Student: The target is nitrogen regulation protein NR(I), from bacteria.

Target sequence: MMKPLKILIVEDEAAIRRAMQRMLSRMGHEILLAANGEEAAQLLRSHTPDVILMDLRMPGMPGETLYHLIAGQYPKLKSRVIVMTGDPEAEEHYEWLELNQLPVLMKPFEFSQLEALLRALFAGQEEQEQQDNHQG

Starting nanobody sequence: EVQLVESGGGLVQPGGSLRLSCVGSGRISGWVELGWYRQAPGQEPEFLARIVLNGATDYADSVKGRFTISRDLAKSTVYLQMDYLKPEDTAVYYCNAEDPGRGLDAWGQGTQVTVSS

Predicted structure:
């Protein structure tokens, strides 16, 4: 059984954002929602999520730009970002994803795939204590 | 597709050490779960070690304290340091990578380790 996480979801499509919130809340997680990178940046000034799920393709601030802001300003979160994309091998994303070694959740996805990524990211933190993992 | 290539196997005396390497193709983004398995002739494959995305490790009891899994993500490489080798460690050693977010499950071709006088 996975311990509850505080999850920031950055997703511009409201239906997807709500579906993710419903499913992750049923798993016991606390959900913060951002419709774009600017909202995500504002939330990060006052909240410390355990993990960020973010879409690469968003109006306004691109996901790559948001990630670099996160890595620069919130270094403990650098290794706790999962990228959501419909085509991780598209030329515009492929090299960036490889350079940053980010886990990818390929859309469309089953929630079991998301659960497996979360388990791998937080292995050893089930119902004990929360730990930051700086290995990477 | 992810392709994995093991190396570092060979012949070693009992009590010796070997370091196995597994190099992944340049398509490995955010390796989520990396592991080592072995199979001796006529036996079922045996899990040995895994390292997951956050760096946490898990070992089979048969090798705990003697084997160490580690990784270098910049080189897309996972390692198995094997110390205090015994004849019963003789097997073909395989690395495995899983990426559930992409639906990938890759295995290497294997590398032979023989522990003999």
């Amino acid at each position: 059984m996975m311990k509850p996480l505080k999850i920031l979801i950055v997703e511009d499509e409201a239906a997807i954002r709500r579906a993710m919130q419903r499913m992750l809340s049923r798993m016991g997680h606390e959900i913060l929602l951002a419709a774009n990178g600017e909202e995500a940046a504002q939330l990060l000034r006052s909240h410390t999520p355990d993990v960020i799920l973010m879409d690469l393709r968003m109006p306004g601030m691109p996901g790559e730009t948001l990630y670099h802001l996160i890595a620069g300003q919130y270094p403990k979160l650098k290794s706790r970002v999962i990228v959501m994309t419909g085509d991780p091998e598209a030329e515009e994303h492929y090299e960036w994803l490889e350079l940053n070694q980010l886990p990818v959740l390929m859309k469309p996805f089953e929630f079991s795939q998301l659960e497996a990524l979360l388990r791998a990211l937080f292995a050893g933190q089930e119902e004990q204590e929360q730990q930051d993992n700086h290995q990477g | 597709e992810v392709q994995l290539v093991e190396s570092g196997g060979g012949l070693v005396q009992p009590g010796g050490s070997l370091r196995l390497s597994c190099v992944g193709s340049g398509r490995i983004s955010g390796w989520v779960e990396l592991g080592w398995y072995r199979q001796a002739p006529g036996q079922e494959p045996e899990f040995l070690a895994r390292i997951v995305l956050n760096g946490a490790t898990d070992y089979a009891d048969s090798v705990k304290g003697r084997f160490t899994i580690s990784r270098d993500l910049a080189k897309s490489t996972v390692y198995l340091q094997m110390d205090y080798l015994k004849p019963e460690d003789t097997a073909v050693y395989y690395c495995n990578a899983e990426d559930p977010g992409r639906g990938l499950d890759a295995w290497g071709q294997g590398t032979q380790v023989t522990v003999s006088s």

Tutor: All structures and binding changes here come from a computational model, not from measurements.

Student: Numbering straight along each chain, is predicted binding gained or reduced with V52R+N54Y+D105N?

Tutor: Gained. In the binder's CDR2, Tyr54 gives up asparagine's hydrogen bonds to the target backbone around Ala120, but packs against Arg80, Leu121 and Phe122 and bonds to Gln125 through its own backbone. Arg52 hydrogen-bonds to the backbone of target Ala120, which valine only rested against. Position 105 makes no steady contact either way. The pose also shifts, so no single mutation can take the credit. This becomes the parent sequence.

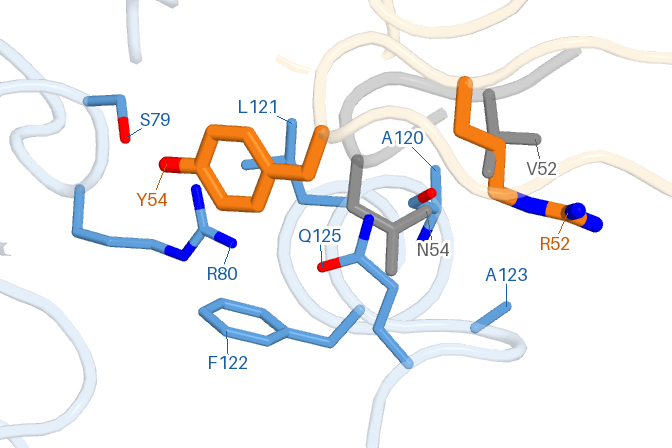
N54Y and V52R near target Arg80, Ala120, Leu121 and Phe122, with old side chains gray, new ones orange and target residues blue. Each close-up shows one of several predicted models, with close polar atoms joined by dashes; only those that persist from model to model count as bonds in the text.

Student: Is R27M+L53Y+G101Y favourable or unfavourable for predicted binding?

Tutor: Strongly unfavourable, with no reliable pose. In the parent, Arg27 in CDR1 contacts target Tyr94 and Glu98, Leu53 sits against target Pro103 and Leu121, and Gly101 in CDR3 pairs backbone to backbone with target Met106. All three loops change at once, so the cause is unresolved.

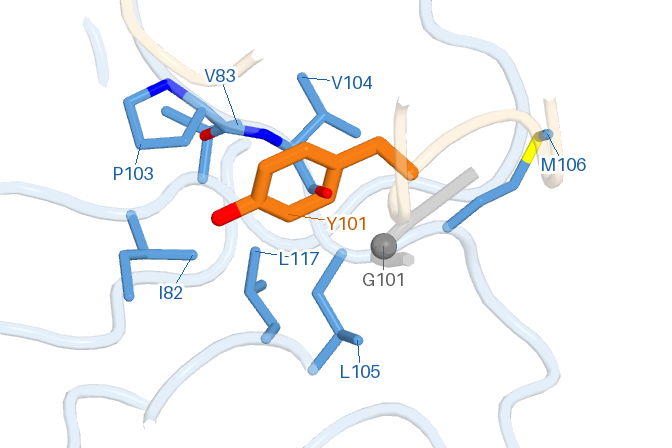
G101Y overlaid on the parent pose, near target Val104, Leu105 and Met106.

Student: Is G101A expected to increase affinity?

Tutor: No; a large decrease is expected, and the binder has no convincing placement. Gly101's backbone bond to the target strand at Met106 probably requires a close approach, or a conformation, that even a methyl group disrupts.

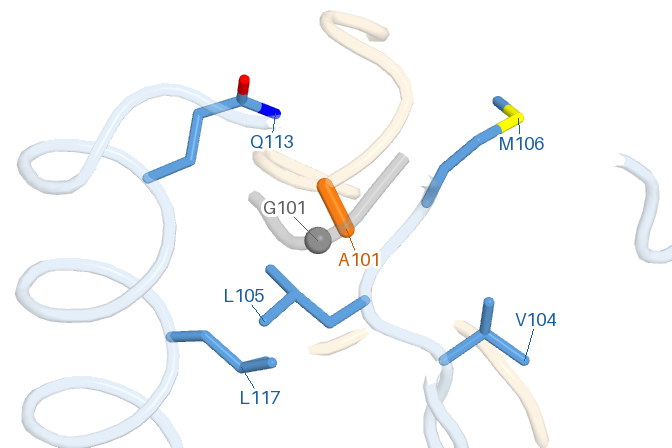
G101A overlaid on the parent pose, near target Leu105, Met106 and Gln113.

Student: Is the Y54H variant a stronger predicted binder than the parent sequence?

Tutor: No, weaker. His54 packs against target Ser79 and bonds to its backbone, but leaves tyrosine's contacts with Arg80, Leu121, Phe122 and Gln125 behind. Framework Leu73 also loses target Gln101. The smaller, more polar ring seems less suited to this partly hydrophobic patch.

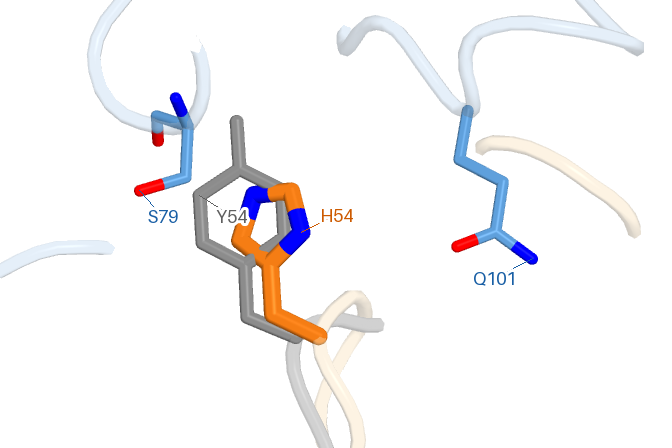
Y54H near target Ser79 and Gln101, with the parent overlaid on the new pose.

Student: Briefly: G103R and predicted binding?

Tutor: No real effect. Gly103 in CDR3 only grazes target Gln113, whereas arginine packs against it and forms a hydrogen bond. Binder Tyr54 adds contact with Ser79, but binder Ser29 loses its bond to Glu98, so gains and losses may cancel. The parent keeps glycine.

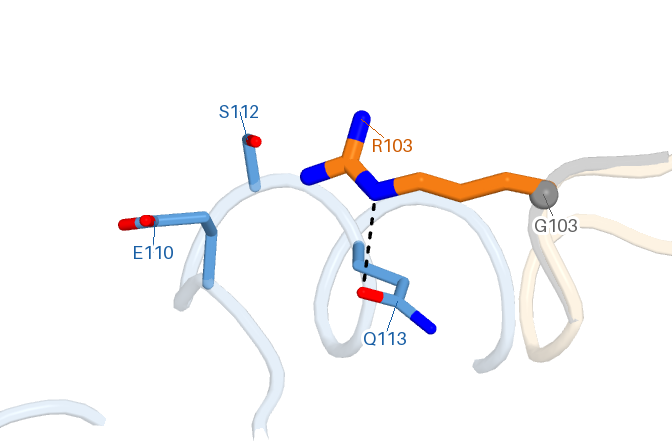
G103R near target Glu110, Ser112 and Gln113.

Student: Is R52S harmful or helpful to the modelled complex?

Tutor: Neither; roughly neutral. Serine drops the hydrogen bond to target Ala120's backbone and only brushes Ala120 and Leu121. That bond therefore looks dispensable, though Arg52 stays in the parent.

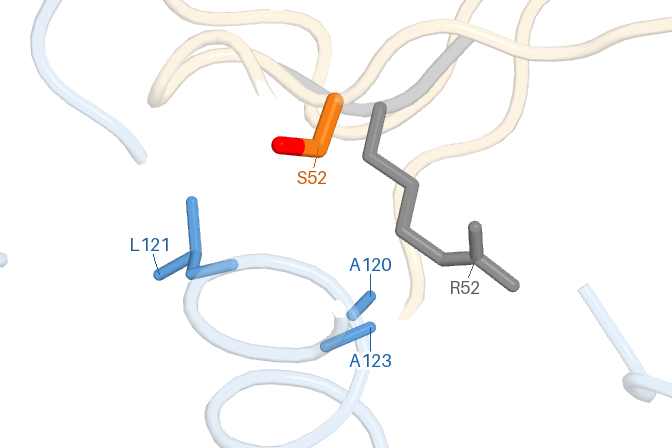
R52S near target Ala120, Leu121 and Ala123.

Student: Is predicted binding gained or reduced with R27E+Y54W+P100L?

Tutor: Greatly reduced, leaving no trustworthy pose. Glu27 reverses a charge beside target Glu98, tryptophan enlarges the ring that lay against target Leu121 and Phe122, and leucine replaces the rigid Pro100 that rested on target Ala116 and Leu117. Repulsion, crowding or a looser loop could each contribute.

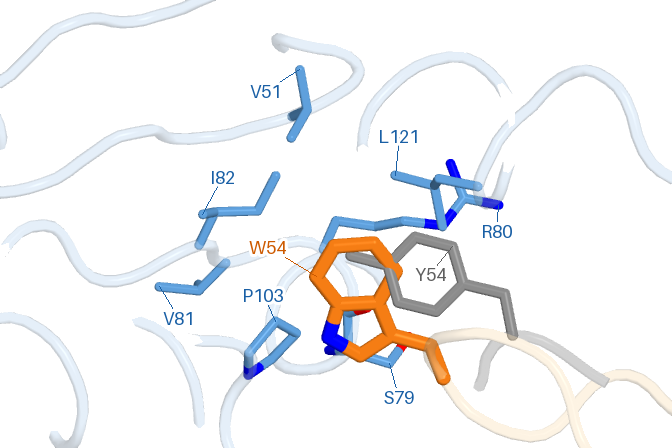
Y54W near target Arg80, Ile82 and Leu121.

Student: Does L53R+D99N+G101H look favourable or unfavourable for binding?

Tutor: Very unfavourable in the prediction, which finds no dependable arrangement. Arg53 brings charge to the nonpolar target Pro103 and Leu121, while Asp99 had only marginal contact with target Val104. Given the alanine result, losing Gly101 might be enough by itself.

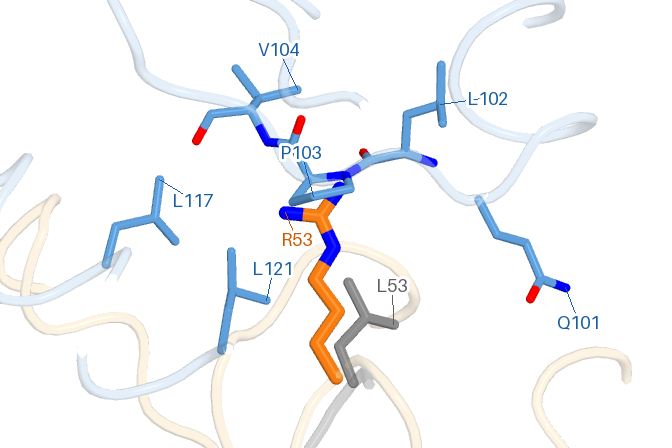
L53R overlaid on the parent pose, near target Pro103 and Leu121.

Student: Is G30S+Y54I+R102D expected to increase affinity?

Tutor: No; a large decrease is expected, and the pose is uncertain. Binder Gly30 lay close to the target loop from Gln101 to Pro103. Ile54 removes the aromatic ring, and Asp102 replaces a long arginine that packed against target Val104 with a short acid. Their effects cannot be separated.

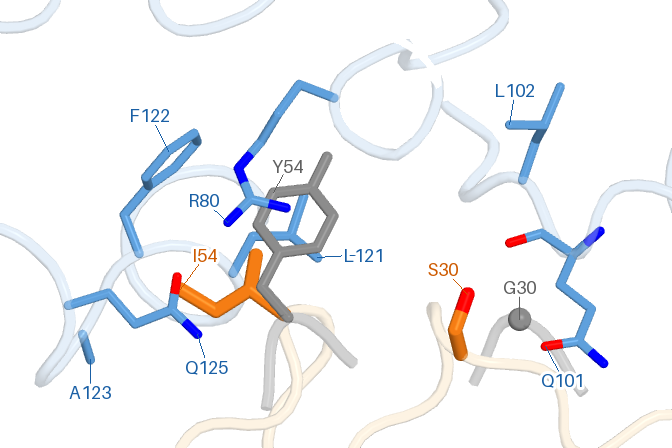
Y54I and G30S overlaid on the parent pose, near target Arg80, Gln101, Leu102 and Leu121.

Student: Is A56R+D99E+R102L predicted to bind more strongly than the parent sequence?

Tutor: No, much more weakly, without a settled pose. Arg56 adds bulk where alanine met target Gly124, and Glu99 lengthens a residue that hardly reached target Val104. Arg102 is again replaced in a poor variant, which suggests it matters without proving it.

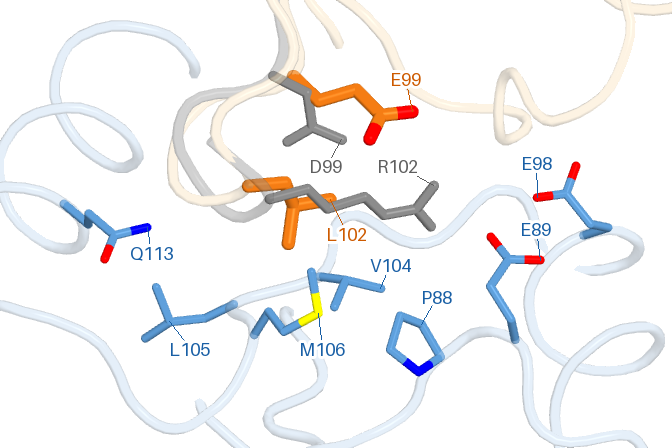
R102L and D99E overlaid on the parent pose, near target Glu89, Val104 and Met106.

Student: Briefly: S29F+Y54Q+D99P and predicted binding?

Tutor: Impairs it severely; no credible pose emerges. Phe29 cannot make serine's hydrogen bond to target Glu98, Gln54 lacks the ring that lay against target Leu121 and Phe122, and Pro99 constrains the CDR3 backbone. The result cannot be pinned on any one of them.

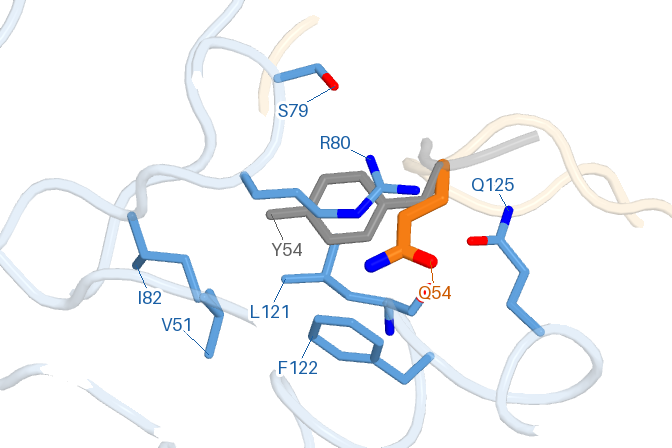
Y54Q overlaid on the parent pose, near target Arg80, Leu121 and Phe122.

Student: Is S29Y harmful or helpful to the modelled complex?

Tutor: Helpful. Where serine only bonded to target Glu98, Tyr29 packs against Pro88, Tyr94, Leu97, Glu98 and Val104 and hydrogen-bonds to Glu89. A large ring with a polar tip seems to suit this hydrophobic surface edged with acids. Tyr29 joins the parent sequence.

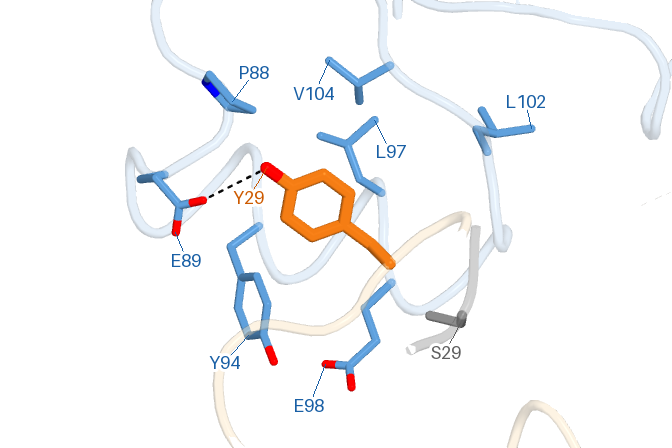
S29Y near target Glu89, Tyr94, Leu97 and Val104, with the previous binder overlaid on the new pose.

Student: Is predicted binding gained or reduced with G30L?

Tutor: Reduced. Glycine skimmed target Gln101, Leu102 and Pro103, yet leucine finds no steady contact. Binder Ile28 gains Glu98, but Tyr29 loses Pro88 and Val104, and Glu33 loses Ala120. The added side chain may reshape CDR1 and unseat its neighbour.

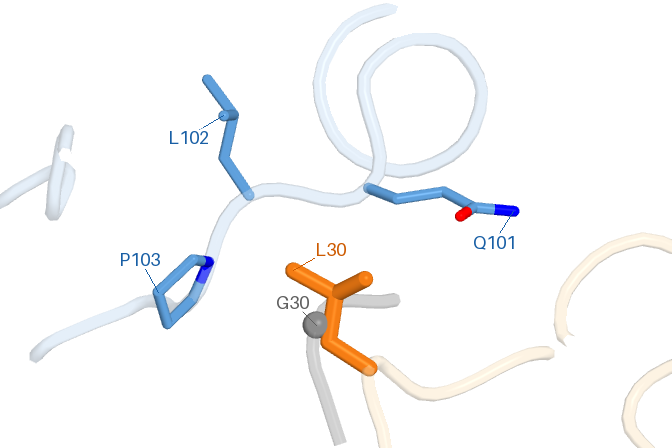
G30L near target Gln101, Leu102 and Pro103.

Student: Is Y29H predicted to be favourable or unfavourable for binding?

Tutor: Unfavourable. His29 keeps only the packing against target Glu98, losing the hydrophobic contacts and the bond to Glu89. Tyrosine's reach and greater nonpolar surface apparently matter more than simply having a ring.

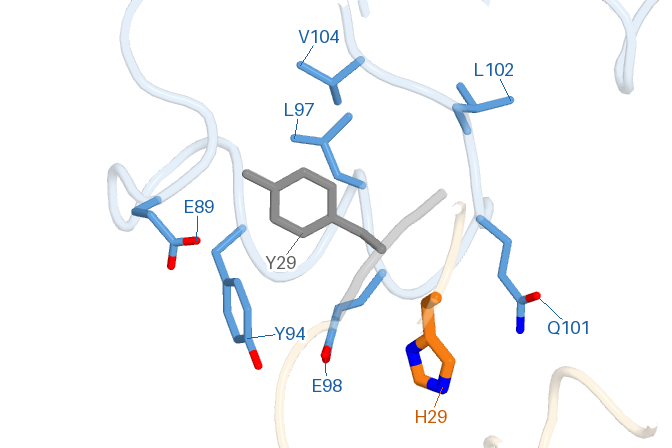
Y29H near target Tyr94, Leu97, Glu98 and Val104.

Student: With Tyr29 in place, is G103R expected to increase affinity?

Tutor: Yes, an increase is expected. Arg103 again packs against and bonds to target Gln113, and now binder Gly101 adds a backbone bond to it too. The earlier neutral result came with losing Ser29's bond, a cost that no longer applies, which may explain the difference. Arg103 enters the parent sequence.

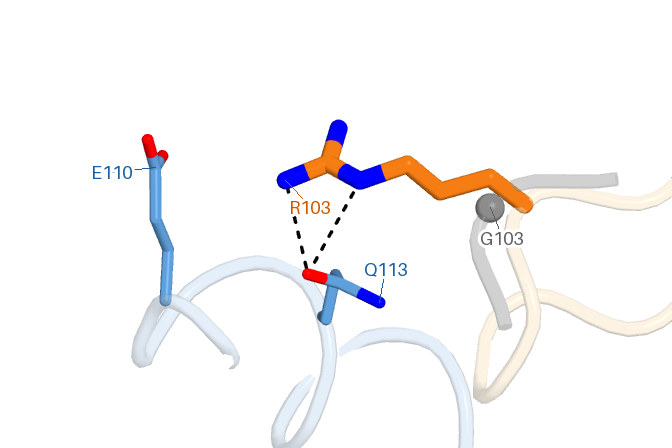
G103R near target Glu110 and Gln113.

Student: Is the L34Q variant a stronger predicted binder than the parent sequence?

Tutor: No, weaker. Neither side chain steadily touches the target, and binder Val32 even gains Ala120, so the contacts do not explain it. Leu34 may support CDR1 from within the nanobody, where a polar residue would fit poorly.

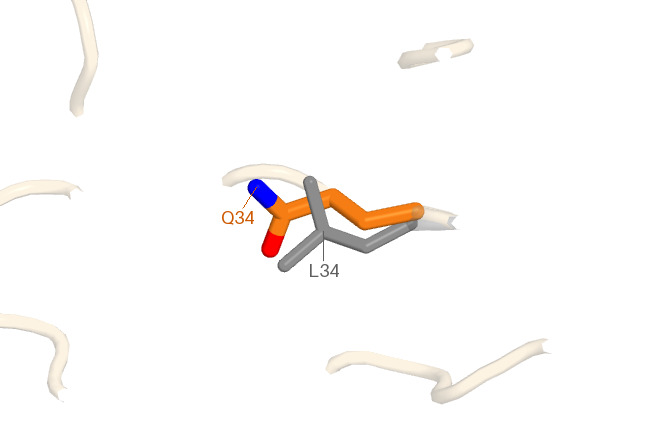
L34Q, with no target residue close enough to be drawn.

Student: Briefly: P100I and predicted binding?

Tutor: Impairs it. Ile100 keeps the backbone bond to target Gln113 and the packing against Ala116 and Leu117, but loses Ala120, although binder Tyr29 picks up Glu91. Proline may fit this helix face better while holding CDR3 in shape.

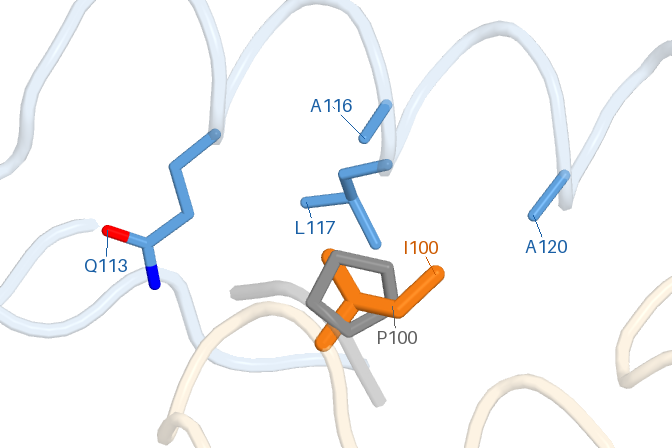
P100I near target Gln113, Ala116, Leu117 and Ala120.

Student: Is R27I harmful or helpful to the modelled complex?

Tutor: Very harmful, with no well-defined pose. In this parent, Arg27 forms a salt bridge with target Glu91 and lies against Tyr94. Isoleucine has neither the charge nor the reach. The poor variants carrying Met27 or Glu27 are consistent with a need for both.

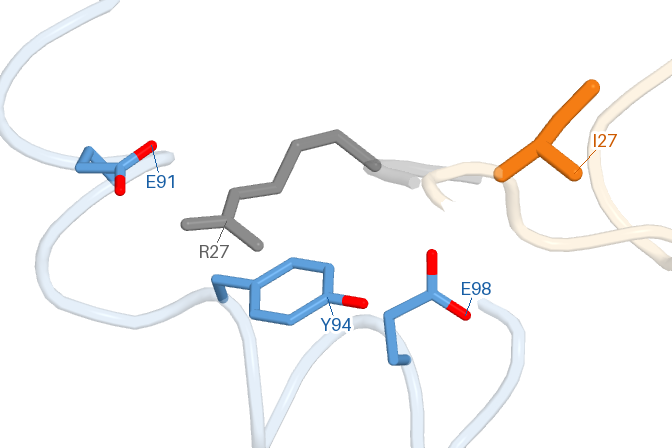
R27I overlaid on the parent pose, near target Glu91, Tyr94 and Glu98.

Student: Which design comes out best overall?

Tutor: The one carrying S29Y+V52R+N54Y+G103R+D105N. It is predicted to bind far better than the start, with a confidently modelled interface.

Final sequence: EVQLVESGGGLVQPGGSLRLSCVGSGRIYGWVELGWYRQAPGQEPEFLARIRLYGATDYADSVKGRFTISRDLAKSTVYLQMDYLKPEDTAVYYCNAEDPGRRLNAWGQGTQVTVSS

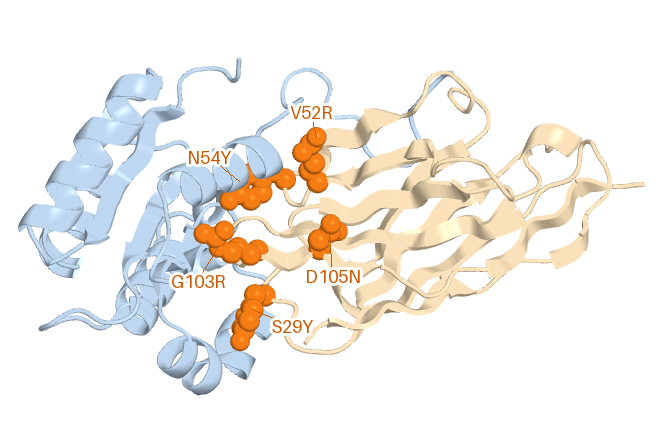
The whole final complex, with the target pale blue, the binder pale orange and side chains that differ from the start as orange spheres.

Student: What does this target want from a binder?

Tutor: In CDR1, the predictions favour a long, positive Arg27 beside target Glu91 and Tyr94, and a large aromatic Tyr29 over target Tyr94, Leu97 and Val104. In CDR2, they favour Tyr54 against target Arg80, Leu121 and Phe122, while position 52 accepts either arginine or serine. In CDR3, they favour Pro100 on the target helix, Gly101 paired with the backbone of target Met106 and, once Tyr29 is present, Arg103 reaching target Gln113. Binder Leu53 and Arg102 also pack against the target and seem worth keeping, though neither is changed alone.

The predictions argue against adding a side chain at binder position 101, bulk at 30 or polarity at 34, and against removing the positive charge at 27, replacing the proline at 100, or shrinking either interface tyrosine to histidine.